Mutating a Nanobody Against a DUF6894 Family Protein

The target was a DUF6894 family protein from Lichenihabitans sp. Uapishka_5.

Target sequence: MPFLFIHLRDSEYCARDEGAEFDTPEAALAFGVKGAVALASEEIGKGHQGTAIVVNIEQEDGTRLLTSAVAVSVSPLMAVESYDIILQ

Starting nanobody, numbered sequentially along the chain: EVQLQESGGGLVQAGGSLRLSCAASGRTSSVDIMGWFRQAPGKEREFVAEIFLKRGRTYYADSVKGRFTISRDNAKNTVYLQMNSLKPEDTAVYYCAAKNRFARDYHYWGQGTQVTVSS

Backbone model:
Amino acid sequence: MPFLFIHLRDSEYCARDEGAEFDTPEAALAFGVKGAVALASEEIGKGHQGTAIVVNIEQEDGTRLLTSAVAVSVSPLMAVESYDIILQ
Amino acid sequence: EVQLQESGGGLVQAGGSLRLSCAASGRTSSVDIMGWFRQAPGKEREFVAEIFLKRGRTYYADSVKGRFTISRDNAKNTVYLQMNSLKPEDTAVYYCAAKNRFARDYHYWGQGTQVTVSS
Repeated sequence: MPFLFIHLRDSEYCARDEGAEFDTPEAALAFGVKGAVALASEEIGKGHQGTAIVVNIEQEDGTRLLTSAVAVSVSPLMAVESYDIILQ
Repeated sequence: EVQLQESGGGLVQAGGSLRLSCAASGRTSSVDIMGWFRQAPGKEREFVAEIFLKRGRTYYADSVKGRFTISRDNAKNTVYLQMNSLKPEDTAVYYCAAKNRFARDYHYWGQGTQVTVSS
């Protein structure tokens, strides 16, 4: 079982990780994506309109095996009843 | 909630040693990382050290590397900061902090303990 690191990053922040064993790099990525969703949710809860978190799966030497991203945005929409009716 | 209580601060001569303790209580099952920060008068709070509680991996600020050691006792929900070769510039209020594994910010903070290093 490979020993892998999950690094979460946005423009201001890069999370440290202590590493763990995973069945596959894809399993580590799935776990990291769950962590990125939680982090993004916390940032939106502070009132941010959006955030994007890059998830990198790396070996101890820094070799990048997989990467993904989680992006969350909150878009203000105008409440226009006729517009809503057209779309429905 | 998680509560953090620091202890072990005090006055110490330059070159001396001091050990800080931070006991965590409450809903500690979601705490993955504990750390130490410090704030000197007129300065911003700065990172000192952190430890991942499960596997024990540690990280240090460059200014304390080689002199300070963070450790944990998971049975007591406690982390320690062993401070050796203390310098007057280490004088600060030291804060214990705790967070979840992937969190950006530390969510829980202690009240702080004063460390004063006399020359």

All structures and outcomes described here were predicted by a model, and none was measured.

The first mutant carried phenylalanine in place of Arg104, in the binder's CDR3 loop. It was predicted to bind better and became the baseline. Arginine had rested against target Tyr13 and Leu39. The ring kept both and added Arg9, Asp10, Cys14, Ala15 and Ile53, suggesting that a broad, nonpolar side chain filled this site better than a flexible, charged one. Elsewhere, binder Arg57 gained a salt bridge to target Glu60.

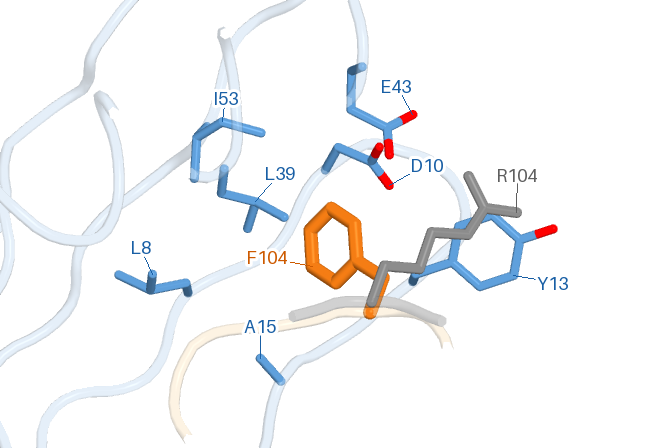
Phenylalanine (orange) in place of Arg104 (gray), with target residues in blue, including Tyr13, Leu39 and Ile53. These views use one predicted model apiece and draw its polar contacts as dashes; some don't hold up in repeat predictions, and the text doesn't count them.

Next came arginine in place of Lys54, in CDR2, with leucine in place of Phe104. Computed binding went down. Either side chain at 54 only grazed target Glu18, whereas leucine lost the ring's contacts with target Arg9, Cys14 and Ile53, making it the likelier cause.

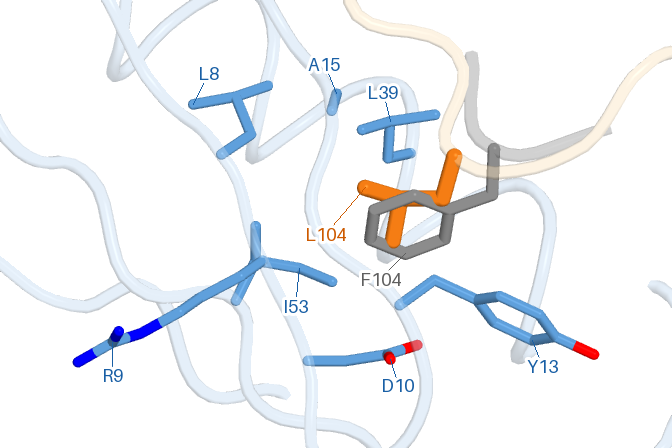
Leucine in place of Phe104, near target Arg9, Tyr13, Leu39 and Ile53.

Aspartate in place of His107, in CDR3, left computed binding about the same, and the baseline stood. Histidine had only brushed target Glu42. Aspartate put a like charge nearby at no evident cost, perhaps because water screened the repulsion.

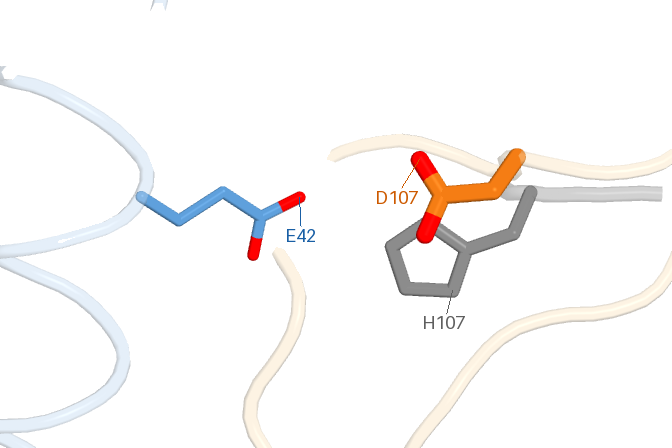
Aspartate in place of His107, beside target Glu42.

A mutant with tyrosine in place of both Phe52 and Arg57, in CDR2, was strongly disfavored by the calculation. In the baseline, Phe52 lay against target Arg16, Asp17 and Glu18, while Arg57 touched target Phe5 and Glu18 and paired with Glu60. The mutant could not be placed reliably, so a crowding hydroxyl at 52 and the missing charge at 57 both remained possible causes.

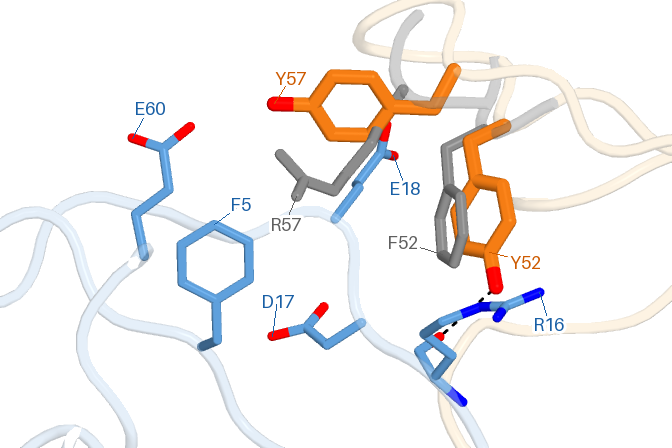
Tyrosine in place of Phe52 and Arg57, with target Phe5, Arg16, Asp17, Glu18 and Glu60.

Isoleucine in place of Phe52, alone, was predicted to bind far worse. No dependable binding geometry emerged. A branched aliphatic side chain probably could not reproduce the flat surface that the ring had laid along target residues 16 to 18, despite being hydrophobic too.

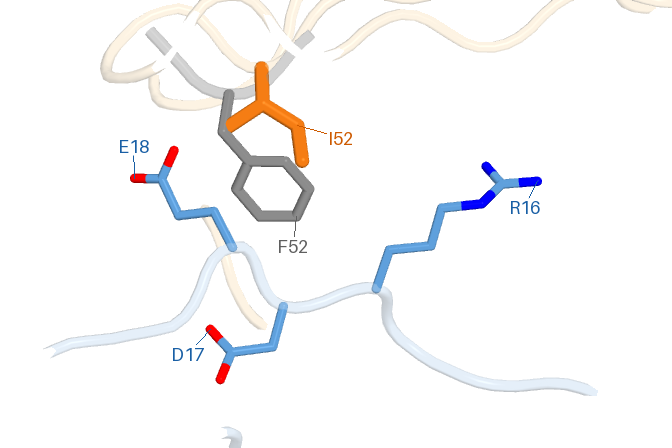
Isoleucine in place of Phe52, with target Arg16, Asp17 and Glu18.

With leucine in place of Phe52 and isoleucine in place of Phe104, computed binding fell sharply. The binder's position became uncertain. One ring had covered target Arg16 to Glu18 and the other the site around Tyr13 and Leu39, and the costs of removing them could not be separated.

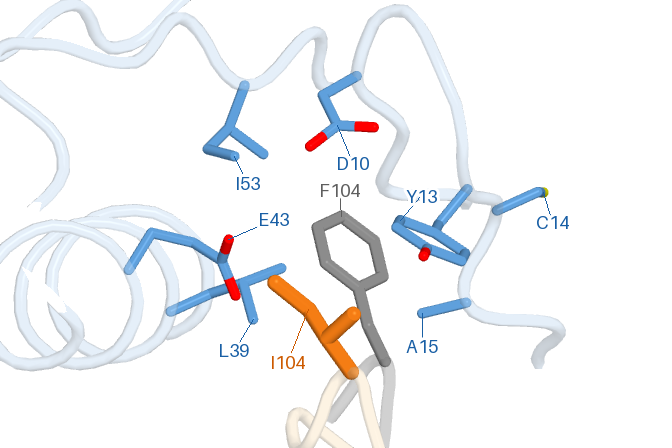
Isoleucine in place of Phe104, overlaid on the baseline pose near target Tyr13, Leu39 and Ile53.

Leucine in place of Phe104, now by itself, was predicted to destabilize the complex. It again kept target Asp10, Tyr13, Ala15 and Leu39 but missed Arg9, Cys14 and Ile53. This mutation was therefore harmful without any change at 54, probably because leucine was too small to span the site.

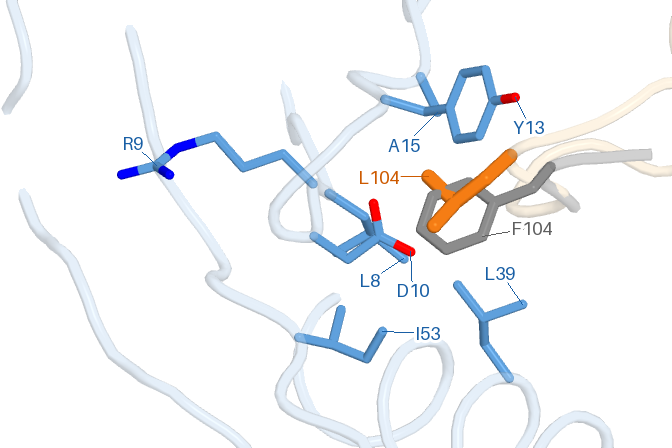
Leucine in place of Phe104, among target Asp10, Tyr13, Ala15 and Leu39.

The next mutant combined histidine in place of Phe52, proline in place of Arg55 and alanine in place of Gly56. The calculation disfavored it heavily and gave no trustworthy pose. Binder residues 55 and 56 had made backbone hydrogen bonds to target Glu18, and Arg55 had also met target Phe3 and the Gly19 backbone. Proline lacks an amide hydrogen, alanine restricts a turn more than glycine, and histidine is more polar than phenylalanine, so any of them could have disturbed CDR2.

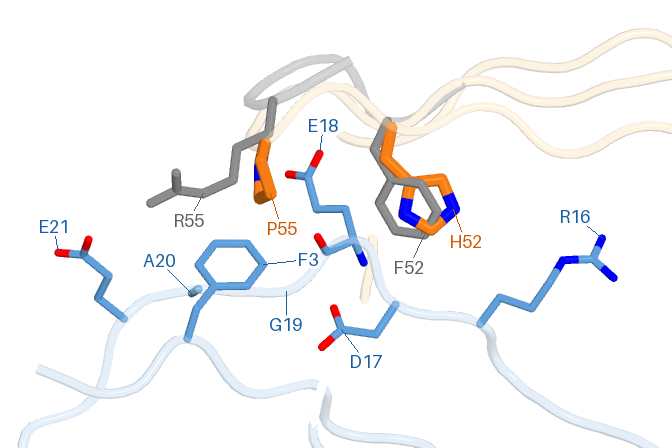
Proline in place of Arg55 and histidine in place of Phe52, overlaid on the baseline pose near target Phe3 and Arg16 to Glu21.

Isoleucine in place of both Phe52 and CDR3's Asp105 was predicted to bind much worse. Asp105 had formed a salt bridge with target Lys46 while lying near the like charges of Glu42 and Glu43. The new contacts were unresolved, but isoleucine at 52 had already caused a large loss alone, so little could be learned about 105.

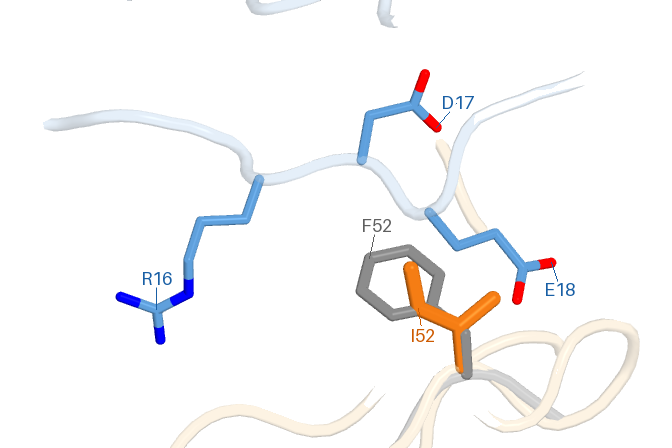
Isoleucine in place of Phe52, overlaid on the baseline pose beside target Arg16 to Glu18.

Tryptophan in place of Phe102, in CDR3, raised computed binding and was carried forward. Both rings contacted target Ile6, Leu8, Phe31 and Gly35, a nonpolar patch formed by a strand and a helix. The unchanged partners did not explain the gain, although the larger indole may have covered them more fully.

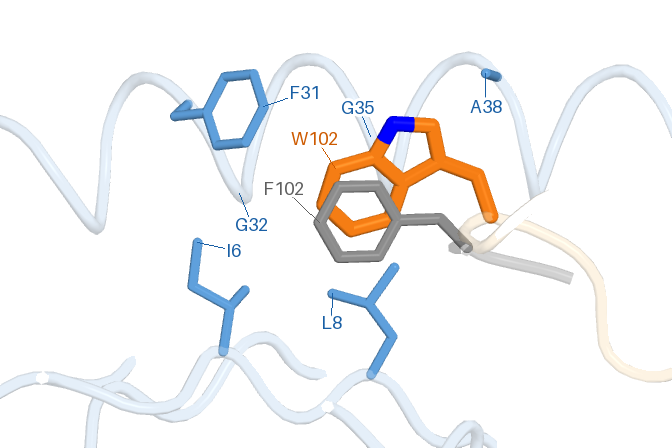
Tryptophan in place of Phe102, with target Ile6, Leu8, Phe31 and Gly35.

Arginine in place of Lys54, phenylalanine in place of Ala103 and aspartate in place of His107 were then introduced together. The calculation favored this mutant, and all three entered the baseline. Alanine had scarcely reached the target, but phenylalanine lay against its helix at Ala38, Leu39 and Glu42, and binder Trp102 gained target Gly32. Arg54 only skimmed target Glu18, and Asp107 again sat near Glu42. The added ring was the most plausible source of the gain, though no mutant isolated it.

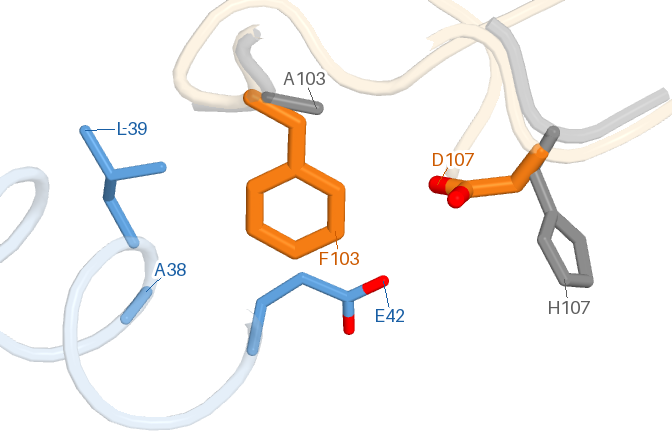
Phenylalanine in place of Ala103 and aspartate in place of His107, with target Ala38, Leu39 and Glu42.

Asparagine in place of Gly56, with aspartate in place of Trp102, was predicted to destabilize the complex greatly. No reliable arrangement was found. A short, charged side chain probably suited the nonpolar patch around target Phe31 poorly, though asparagine might also have upset the backbone hydrogen bond from position 56 to target Glu18.

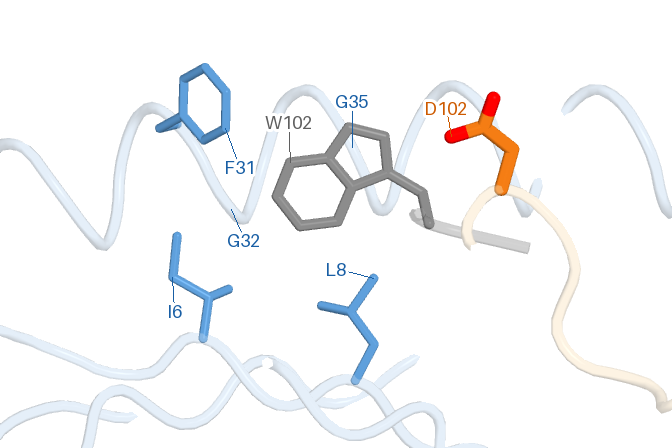
Aspartate in place of Trp102, with target Ile6, Leu8, Phe31, Gly32 and Gly35.

For serine in place of Arg57 with leucine in place of Phe104, computed binding dropped steeply. Serine hydrogen-bonded to target Glu18 but gave up Phe5 and the Glu60 salt bridge, while leucine retained only target Tyr13, Ala15 and Leu39. Binder Arg55, Gly56 and Tyr59 also lost hydrogen bonds to target Gly19, Glu18 and Asp17, respectively, so both loops may have contributed.

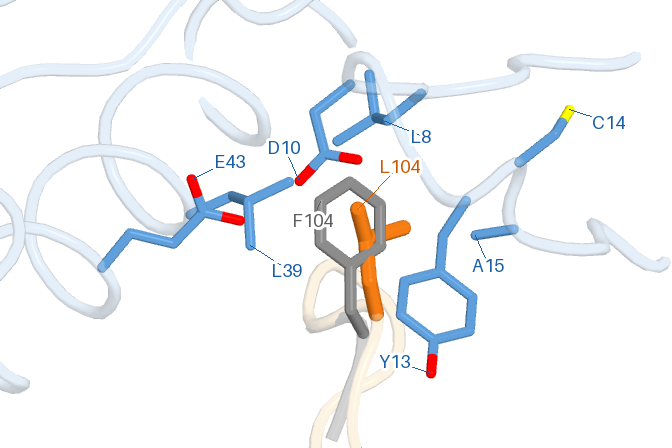
Leucine in place of Phe104, near target Tyr13, Ala15 and Leu39.

Serine in place of Arg57 was next paired with histidine in place of Asp105. This mutant was predicted to stabilize the complex and became the baseline. Serine again hydrogen-bonded to target Glu18, and binder Gly56 and Tyr59 again lost their hydrogen bonds. Histidine gave up the salt bridge to target Lys46, but removed a negative charge near Glu43 and settled against Tyr13. Neither mutation could be credited alone, but the contrast with the preceding mutant suggested that Ser57 was acceptable alongside Phe104 and His105.

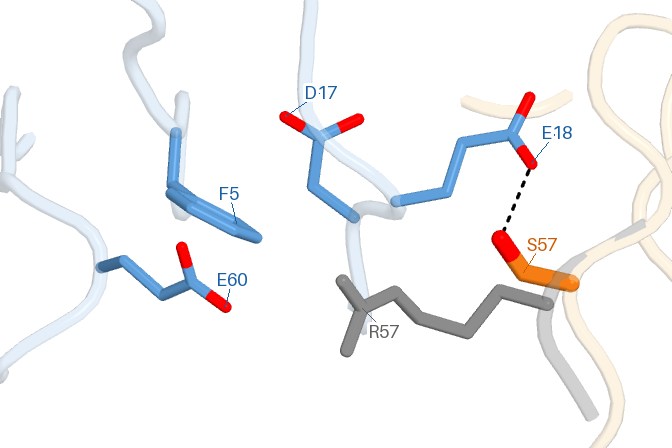
Serine in place of Arg57, with target Phe5, Asp17, Glu18 and Glu60.

Arginine in place of Phe104, together with lysine in place of His105, was strongly disfavored by the calculation. Arginine formed a salt bridge with target Glu12 but kept only Tyr13 from the ring's broad footprint. Lysine left Tyr13 and made only glancing contact with target Lys46. The new ion pair apparently could not repay the lost packing.

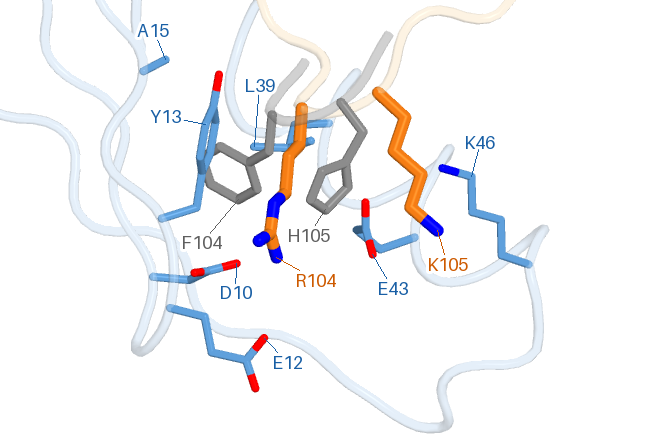
Arginine in place of Phe104 and lysine in place of His105, near target Glu12, Tyr13 and Lys46.

Arginine in place of Phe104, on its own, was predicted to bind far worse. This time it paired with target Asp10, again keeping Tyr13 but losing partners such as Leu8, Leu39 and Ile53. Binder Phe52, Trp102 and His105 also lost contact with target Asp17, Gly32 and Tyr13, respectively, suggesting that the ring had helped to seat the wider interface.

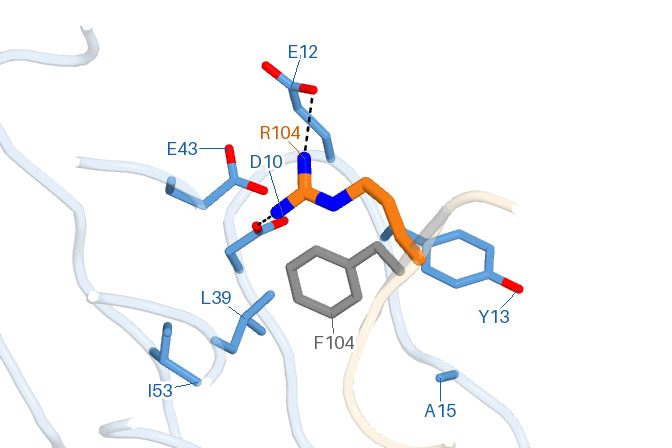
Arginine in place of Phe104, near target Asp10, Tyr13, Leu39 and Ile53.

The best design overall thus carried Arg54, Ser57, Trp102, Phe103, Phe104, His105 and Asp107. It was predicted to bind far better than the starting nanobody, with a confidently modelled interface.

Final sequence: EVQLQESGGGLVQAGGSLRLSCAASGRTSSVDIMGWFRQAPGKEREFVAEIFLRRGSTYYADSVKGRFTISRDNAKNTVYLQMNSLKPEDTAVYYCAAKNRWFFHYDYWGQGTQVTVSS

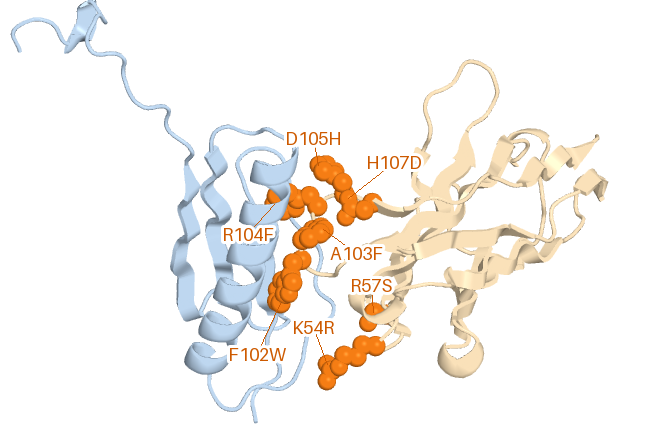
The final complex, with the target in pale blue, the binder in pale orange and the mutated side chains as orange spheres.

Against this target, the predictions favored a run of aromatic side chains in CDR3: tryptophan at 102 on the nonpolar patch around target Phe31, phenylalanine at 104 among target Tyr13, Leu39 and Ile53, and probably phenylalanine at 103 against the helix. In CDR2 they favored keeping Phe52 along target Arg16 to Glu18, in a loop able to hydrogen-bond to Glu18. Salt bridges from binder Glu50 to target Arg16 and from binder Arg101 to target Asp17 were present in both the starting and final designs but were never tested. Ser57 and His105 were favored as a pair, while positions 54 and 107 seemed to matter little. The changes to avoid, by these predictions, were aliphatic replacements for the rings at 52 and 104, arginine at 104 even when it gained a salt bridge, and, less certainly, a negative charge at 102 or altered backbone geometry at 55 and 56.